# Reshaping a nanobody against acyl carrier protein

The nanobody covers a mostly helical surface of acyl carrier protein from Bacteroidota, where nonpolar side chains lie among charged ones and loops border the helices.

Target sequence: MDKSQKLDEVMALALSVPLEEINDDLAYQSIPEWDSMSHMVLMTELETAFGISIETDDMLEMNTMPKVREILQKYGVMQTN

Starting nanobody: EVQLQESGGGLVQAGGSLRLSCAASGSISSLYLAGWYRQAPGKQREVVAVINSRGNTVYVDSVKGRFTISRDNAKNTVYLQMNSLKPEDTAVYYCNVDSIGPGGESEWGKGTLVTVSS

Modelled complex:
Amino acid sequence: MDKSQKLDEVMALALSVPLEEINDDLAYQSIPEWDSMSHMVLMTELETAFGISIETDDMLEMNTMPKVREILQKYGVMQTN
Amino acid sequence: EVQLQESGGGLVQAGGSLRLSCAASGSISSLYLAGWYRQAPGKQREVVAVINSRGNTVYVDSVKGRFTISRDNAKNTVYLQMNSLKPEDTAVYYCNVDSIGPGGESEWGKGTLVTVSS
Repeated sequence: MDKSQKLDEVMALALSVPLEEINDDLAYQSIPEWDSMSHMVLMTELETAFGISIETDDMLEMNTMPKVREILQKYGVMQTN
Repeated sequence: EVQLQESGGGLVQAGGSLRLSCAASGSISSLYLAGWYRQAPGKQREVVAVINSRGNTVYVDSVKGRFTISRDNAKNTVYLQMNSLKPEDTAVYYCNVDSIGPGGESEWGKGTLVTVSS
């Protein structure tokens, strides 16, 4: 499965939103479904999905879709197509 | 490695129902993500429904309220209940699973044809 498609699916499932909401404009608090509680759930789901342990400072920076992709690239999971 | 076996496709009239099944076997320790995808002639494969290990689900708008994805973790099996079928649902339906841990890499299911006649 393509890693970008996997990320979109994980985001949509964790936030309980349609896949169409997963786009470059999506950000923390840009929709009510992405709040502080769901953010922590999302971080746990990303760790599980990609088999990584995300540092707290990185979790705090993962607040937009571009930042989420950028930080996952830092962990080596978005470059293995 | 993970092996998939799909079943339940076929020819059905508009308004009818089908239930697709996807059994995962082989080197699988636990399912994390599972989904159904479809490809109609001349179109790209699209997500139909996905489910995670917590039971959260997401559907494409065109099937919302008509299709239901579910899973049986004990059998490593994923289902797609398809109700109120329309001719535009005609496609090859694919299953895909993603496993956590050393169980293995997911592969696409072989696909099963669903044809909805008017």

Every structure and binding outcome here is computed, not measured. Numbering runs sequentially along each chain rather than by an antibody scheme. All replacements are in the binder, and each variant is built from and compared with the best design so far, called the reference.

## L33->E, N52->M and R54->T

L33 in CDR1 grazes target K6, E9, V10 and L13. In CDR2, N52 grazes target L13 and E45, while R54 forms a salt bridge with E45. What are these replacements likely to do to binding?

Prediction: They likely diminish it greatly, and the reference stays. The variant cannot be placed reliably. Removing the salt bridge may matter, but the three effects cannot be separated.

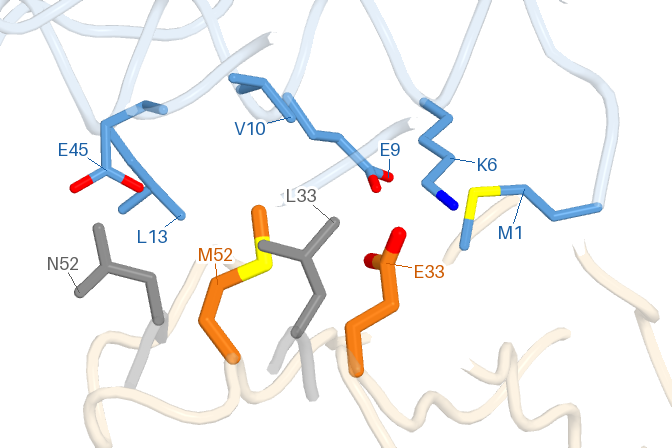
L33->E and N52->M, with old side chains gray, new ones orange, and target residues including K6, E9, L13 and E45 blue. The close-ups each come from a single predicted structure, whose polar contacts are dashed; the text follows the consensus of the predictions, so the two can differ.

## V58->L and I100->V

V58 in CDR2 rests against target A12, L13 and L19, and I100 in CDR3 against target T48. How does this pair change modelled binding?

Prediction: It leaves binding about as is, and neither replacement is kept. L58 retains only target L13, V100 makes glancing contact, and binder V50 loses target L13. This thinner packing appears tolerable.

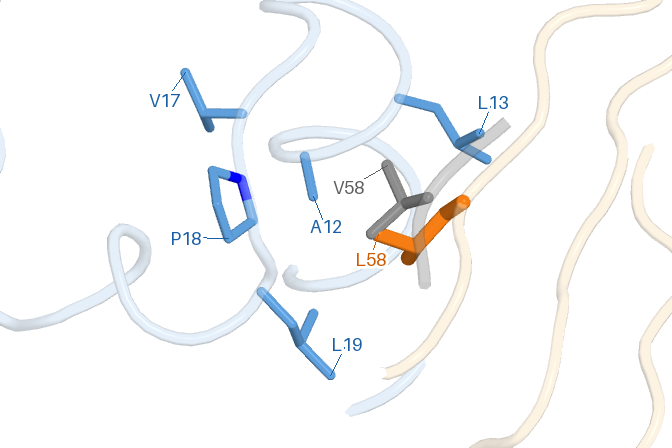
V58->L beside target A12, L13 and L19.

## V58->A and Y59->R

V58 contacts target A12, L13 and L19, while its CDR2 neighbour Y59 has no lasting partner. How is the computed favourability of binding affected?

Prediction: It goes up, and both replacements enter the reference. A58 still meets target A12 and L13, and R59 forms a hydrogen bond with target L19, main chain to main chain. Binder V60 gains target L19 and E20, and the backbone of binder D61 bonds to E20. Alanine may let this stretch settle closer, though neither replacement is tested alone.

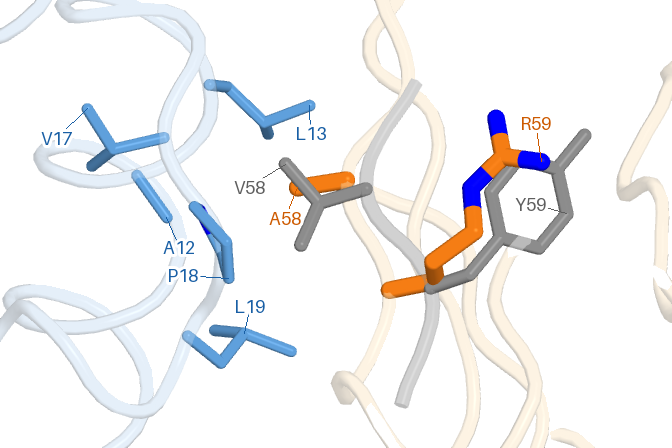
V58->A and Y59->R near target A12, L13 and L19.

## N56->V

N56 in CDR2 only brushes target L13. Before this replacement goes on an order sheet, is it expected to hurt binding?

Prediction: No, it is essentially neutral, and N56 stays. Valine settles against target L13, a sensible nonpolar pairing that seems too modest to matter.

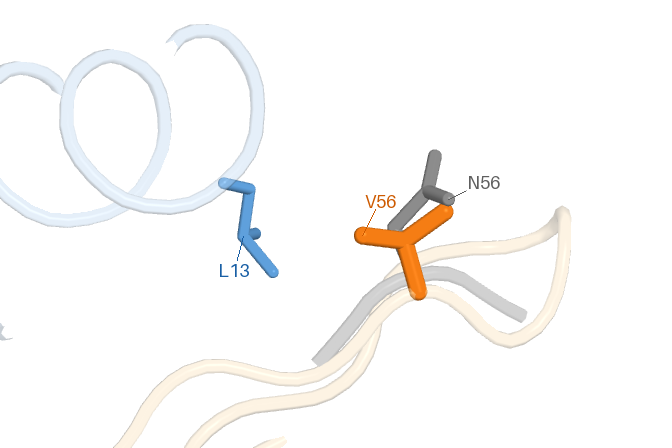
N56->V beside target L13.

## R59->L and I100->E

R59 shares a backbone hydrogen bond with target L19, and I100 leans on target T48. After these replacements, does modelled binding go down?

Prediction: Yes, steeply, so neither is kept. L59 preserves the bond, but E100 only skims target T48 and A49. Binder G101 loses its bond to target K6, and binder E105 leaves target M1. An acid may suit this uncharged patch poorly, although losing arginine could also contribute.

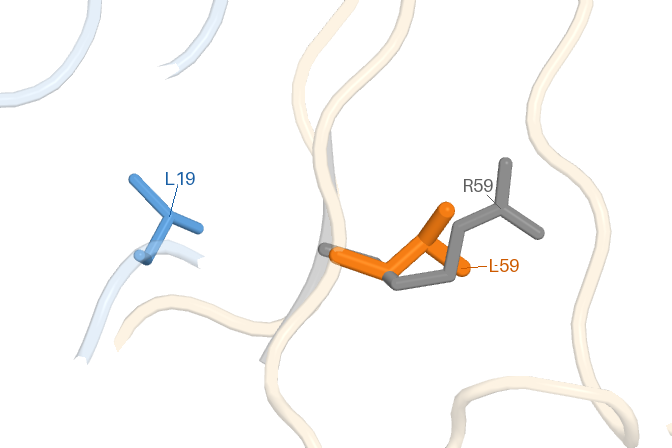
R59->L beside target L19.

## A58->I

A58 sits against target A12 and L13. What is isoleucine here likely to do to binding?

Prediction: It likely diminishes it, and alanine stays. I58 has the same partners, but binder R59 and V60 lose target L19, and binder V50 loses target L13. New contacts from binder N96 and S106 to target M1 do not compensate. The extra bulk probably props this stretch away from the target.

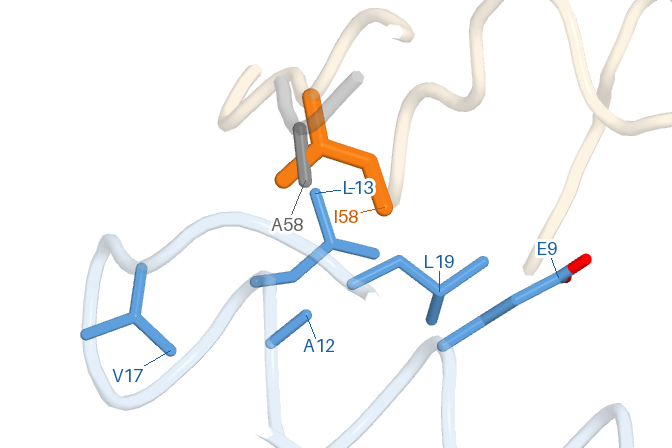
A58->I among target E9, A12, L13 and L19.

## I100->V

I100 lies against target T48. Briefly, how does shortening it to valine change computed binding?

Prediction: Binding remains much the same, and the reference stands. Valine still reaches target T48. Binder G101 loses its bond to target K6 and binder E105 leaves target M1, so those same losses probably do not explain the steep drop with R59->L and I100->E.

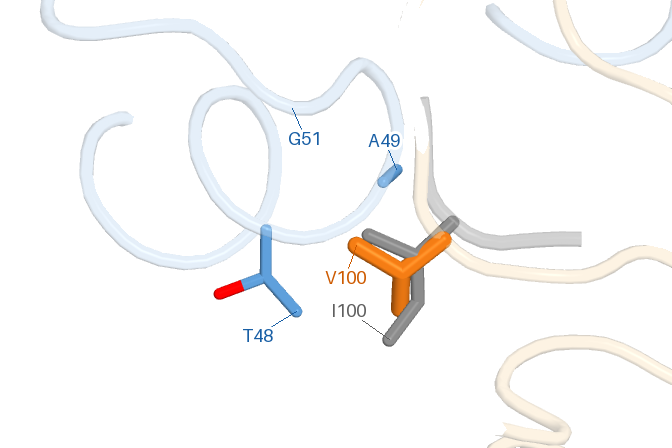
I100->V near target T48, A49 and G51.

## D98->I

D98 in CDR3 lies against target K6 and forms a salt bridge with it. How does isoleucine affect the modelled favourability of binding?

Prediction: It falls sharply, and D98 stays. No dependable bound arrangement emerges. Isoleucine cannot pair with lysine's positive charge, which suggests that the salt bridge anchors the binder.

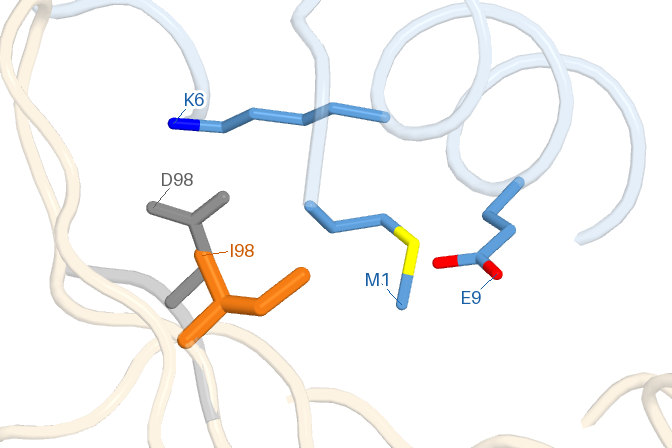
D98->I with target M1, K6 and E9.

## G101->Y

The backbone of G101 in CDR3 hydrogen-bonds to target K6 and to the backbone of target A49. Would ordering tyrosine here be expected to hurt binding?

Prediction: No, it is essentially neutral and is not adopted. Y101 trades those bonds for contact with target F50. Among other shifts, binder N96 gains a bond to target K6 while binder Y32 loses target T48. Gains and losses seem to cancel.

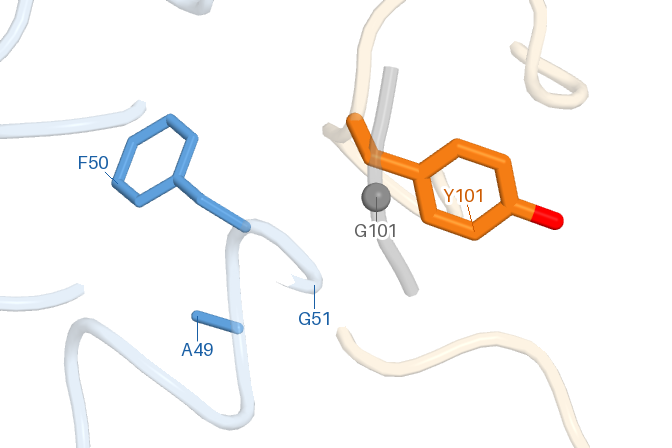
G101->Y near target A49, F50 and G51.

## R59->V

R59 holds target L19 through a bond between their backbones. With valine in its place, does computed binding drop?

Prediction: Yes, it drops, and arginine stays. The bond survives, although distant binder G101 loses its bond to target A49. The local contacts do not explain the result. One possibility is longer-range attraction between arginine and this acidic target.

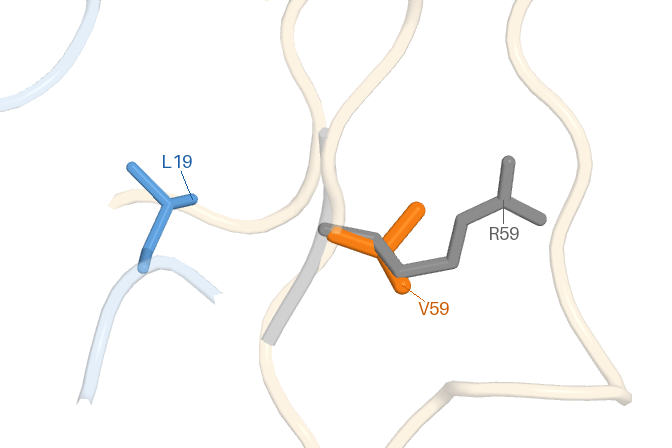
R59->V beside target L19.

## L33->F, R54->F and I100->K

L33 lightly touches target K6, E9, V10 and L13, R54 pairs with target E45, and I100 meets target T48. What is this trio likely to do to binding?

Prediction: It likely diminishes it greatly, and none is kept. There is no trustworthy placement to inspect. Both variants that remove R54 fare very poorly, which points toward its salt bridge, but both also alter L33.

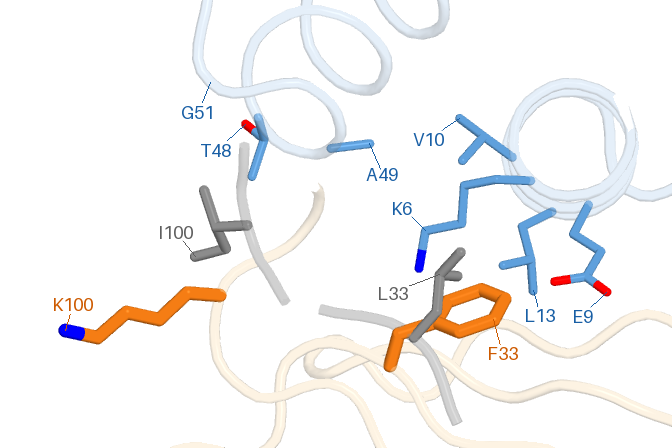
L33->F and I100->K with target K6, E9, L13, T48 and A49.

## I51->M, I100->T and G101->W

I51 in CDR2 grazes target L13, I100 rests on target T48, and the G101 backbone bonds to target K6 and A49. In short, how does modelled binding change?

Prediction: It erodes, and the reference holds. M51 and T100 make only faint contact, and W101 finds no stable partner. Giving up CDR3 contacts with nothing in return is a plausible cause.

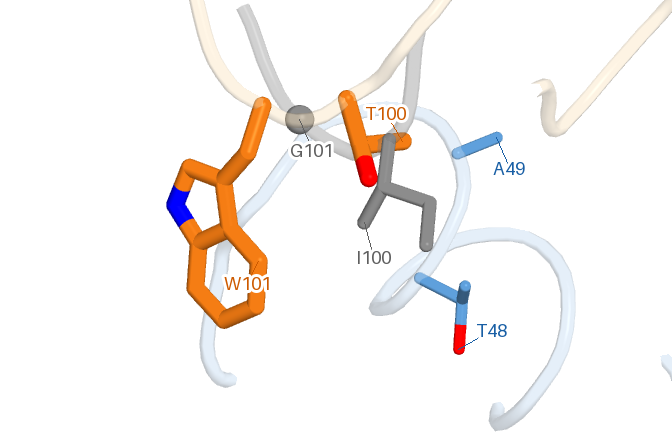
G101->W and I100->T near target T48 and A49, with the old binder superimposed on the new pose.

## N56->F

N56 makes only passing contact with target L13. How does phenylalanine affect the computed favourability of binding?

Prediction: It goes up, and F56 joins the reference. The ring spans target L13, V41 and E45. Binder N52 gains a hydrogen bond to target E45, and binder R54 gains one to target T48. Valine reached only L13, so the benefit probably comes from a nonpolar side chain large enough to bridge the helices.

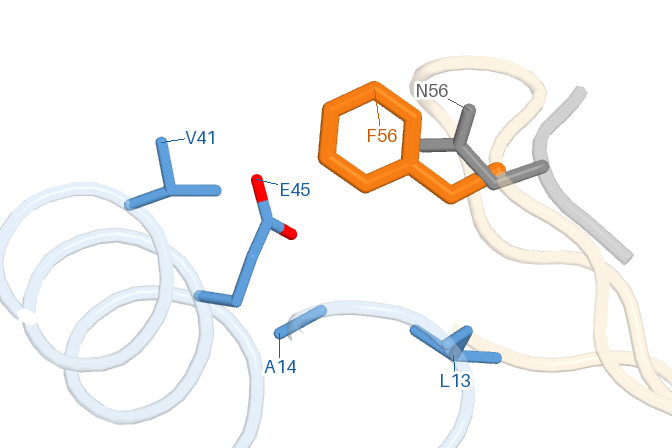
N56->F among target L13, A14, V41 and E45.

## G101->S

G101 uses its backbone to bond with target K6 and A49. Before serine is ordered, should it be expected to hurt binding?

Prediction: No, it helps, and S101 is carried forward. Serine itself merely skims target A49, F50 and G51. Binder Y37 and N96 gain bonds to target K6 as binder S99 loses one, and a backbone bond to target K3 passes from binder P102 to I100. The benefit seems indirect, perhaps from a rearranged loop.

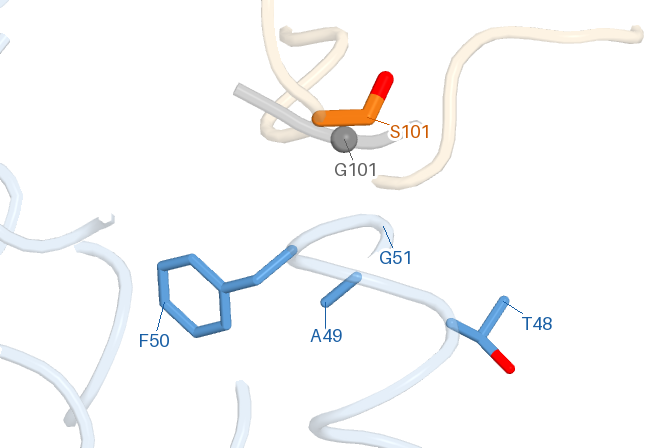
G101->S near target T48, A49, F50 and G51.

## L33->E and I100->Y

L33 now rests against target K6 and E9. I100 contacts target A49 and F50, and its backbone bonds to target K3. Does modelled binding decline after these replacements?

Prediction: Yes, it declines, and both are dropped. E33 forms a salt bridge with target K6 but sits close to the negative target E9. Y100 bonds to target K6 and E9 and packs broadly, while the K3 bond disappears. Charge repulsion may outweigh the added contacts, though tyrosine could share responsibility.

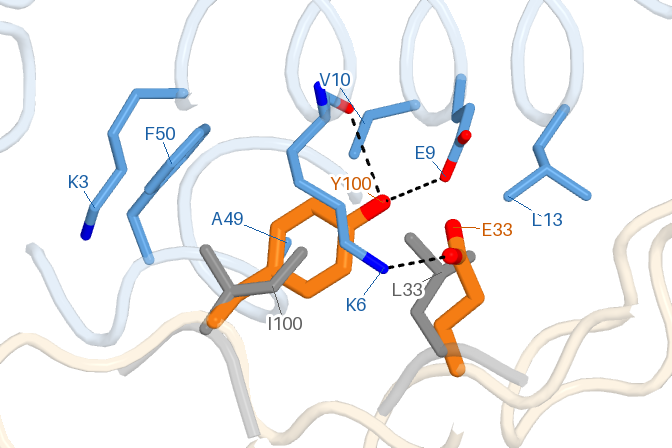
I100->Y and L33->E among target K3, K6, E9, V10, A49 and F50.

## R59->Y and P102->F

R59 bonds to the backbone of target L19, and P102 in CDR3 brushes target F50. What are two aromatic replacements likely to do to binding?

Prediction: They likely diminish it, and neither is retained. Y59 keeps the backbone bond, while F102 finds nothing to hold. Binder Y37 and N96 lose their bonds to target K6, as does binder I100 to target K3. Given the result for R59->V, losing arginine probably contributes.

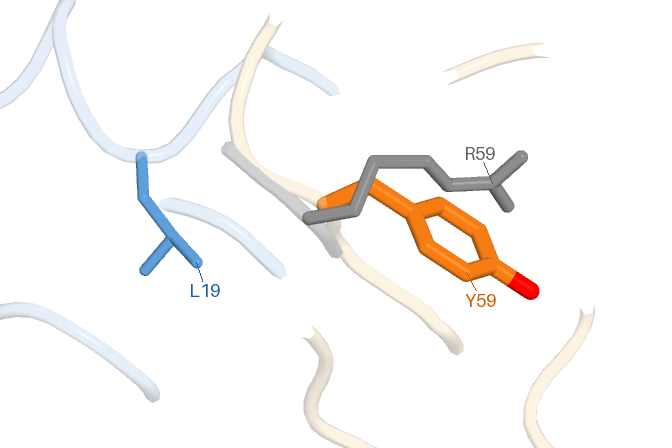
R59->Y beside target L19.

## D98->T

D98 pairs its negative charge with target K6. Put briefly, how does threonine change computed binding?

Prediction: It erodes binding severely, and D98 stays. The complex has no reliable geometry. A polar replacement fares as poorly as nonpolar isoleucine, strengthening the inference that this position needs the charge.

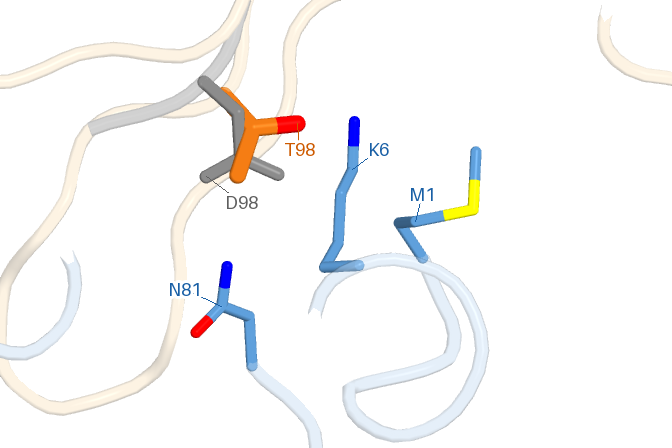
D98->T with target M1, K6 and N81, the variant superimposed on the earlier design's pose.

## R59->Y and S101->R

R59 makes its backbone bond to target L19, while S101 skims target A49, F50 and G51. How is the modelled favourability of binding affected?

Prediction: It goes down, and the reference is unchanged. Y59 keeps the bond, and R101 bonds to target K3, T48 and A49 while lying against F50 and G51. These richer contacts do not explain the decline, but every variant that gives up R59 fares worse.

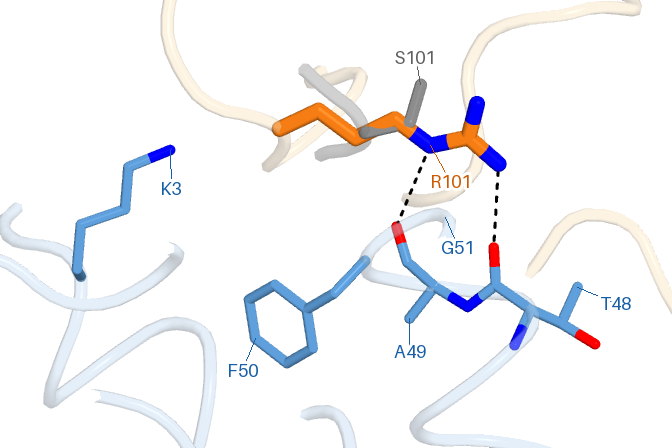
S101->R among target K3, T48, A49, F50 and G51.

## I100->G, S101->G and P102->F

I100 bonds to target K3 and contacts target A49 and F50. S101 and P102 touch lightly around target F50. Would ordering this combination be expected to hurt binding?

Prediction: No, it helps, and the variant becomes the reference. G100 makes little contact, but G101 bonds backbone to backbone with target T48 and A49. F102 does likewise with target F50 and nestles against target G51 and V77. Binder Y37 and N96 lose their bonds to target K6. Since F102 found no partner earlier, the flexible glycines may let it reach this surface, although no replacement earns the credit alone.

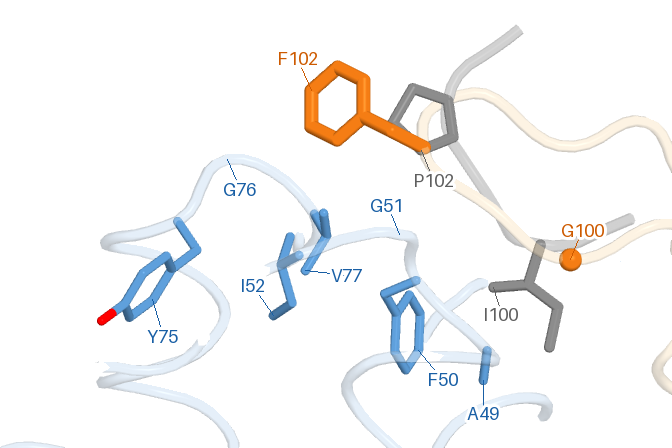
P102->F and I100->G near target A49, F50, G51 and V77.

## What the target wants

The best design carries N56->F, V58->A, Y59->R, I100->G and P102->F, with position 101 back at glycine. Its predicted binding is far better than the starting nanobody's, and its interface is modelled with confidence.

Final sequence: EVQLQESGGGLVQAGGSLRLSCAASGSISSLYLAGWYRQAPGKQREVVAVINSRGFTARVDSVKGRFTISRDNAKNTVYLQMNSLKPEDTAVYYCNVDSGGFGGESEWGKGTLVTVSS

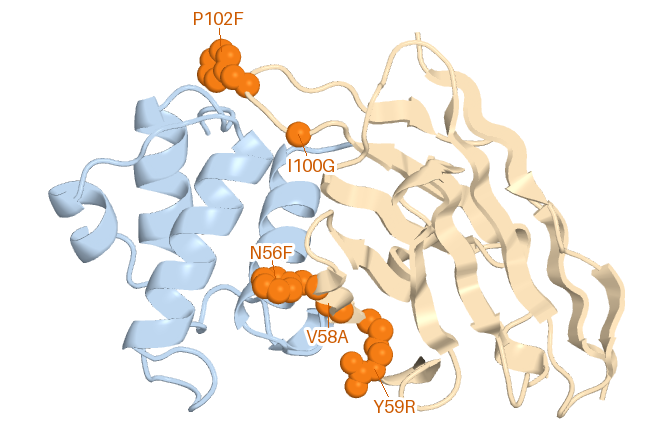
The whole final complex, with the target pale blue, the binder pale orange and side chains that differ from the start as orange spheres.

The predictions favor complementary charges: aspartate at binder 98 facing target K6 and, less certainly, arginine at 54 facing target E45. Binder Y32 and Y37 bond to target E45 and E9 respectively, though neither is varied.

In CDR2, they favor a large aromatic side chain at 56 across target L13 and V41, a small one at 58, and arginine at 59, even though its visible contact uses only backbone. In CDR3, they favor glycines at 100 and 101 together with phenylalanine at 102, pairing the loop's backbone with target T48, A49 and F50.

They argue against neutralizing D98, replacing R59 or crowding position 58 with isoleucine. Acids at 33 and charges at 100 also look risky, although that evidence comes only from combined replacements.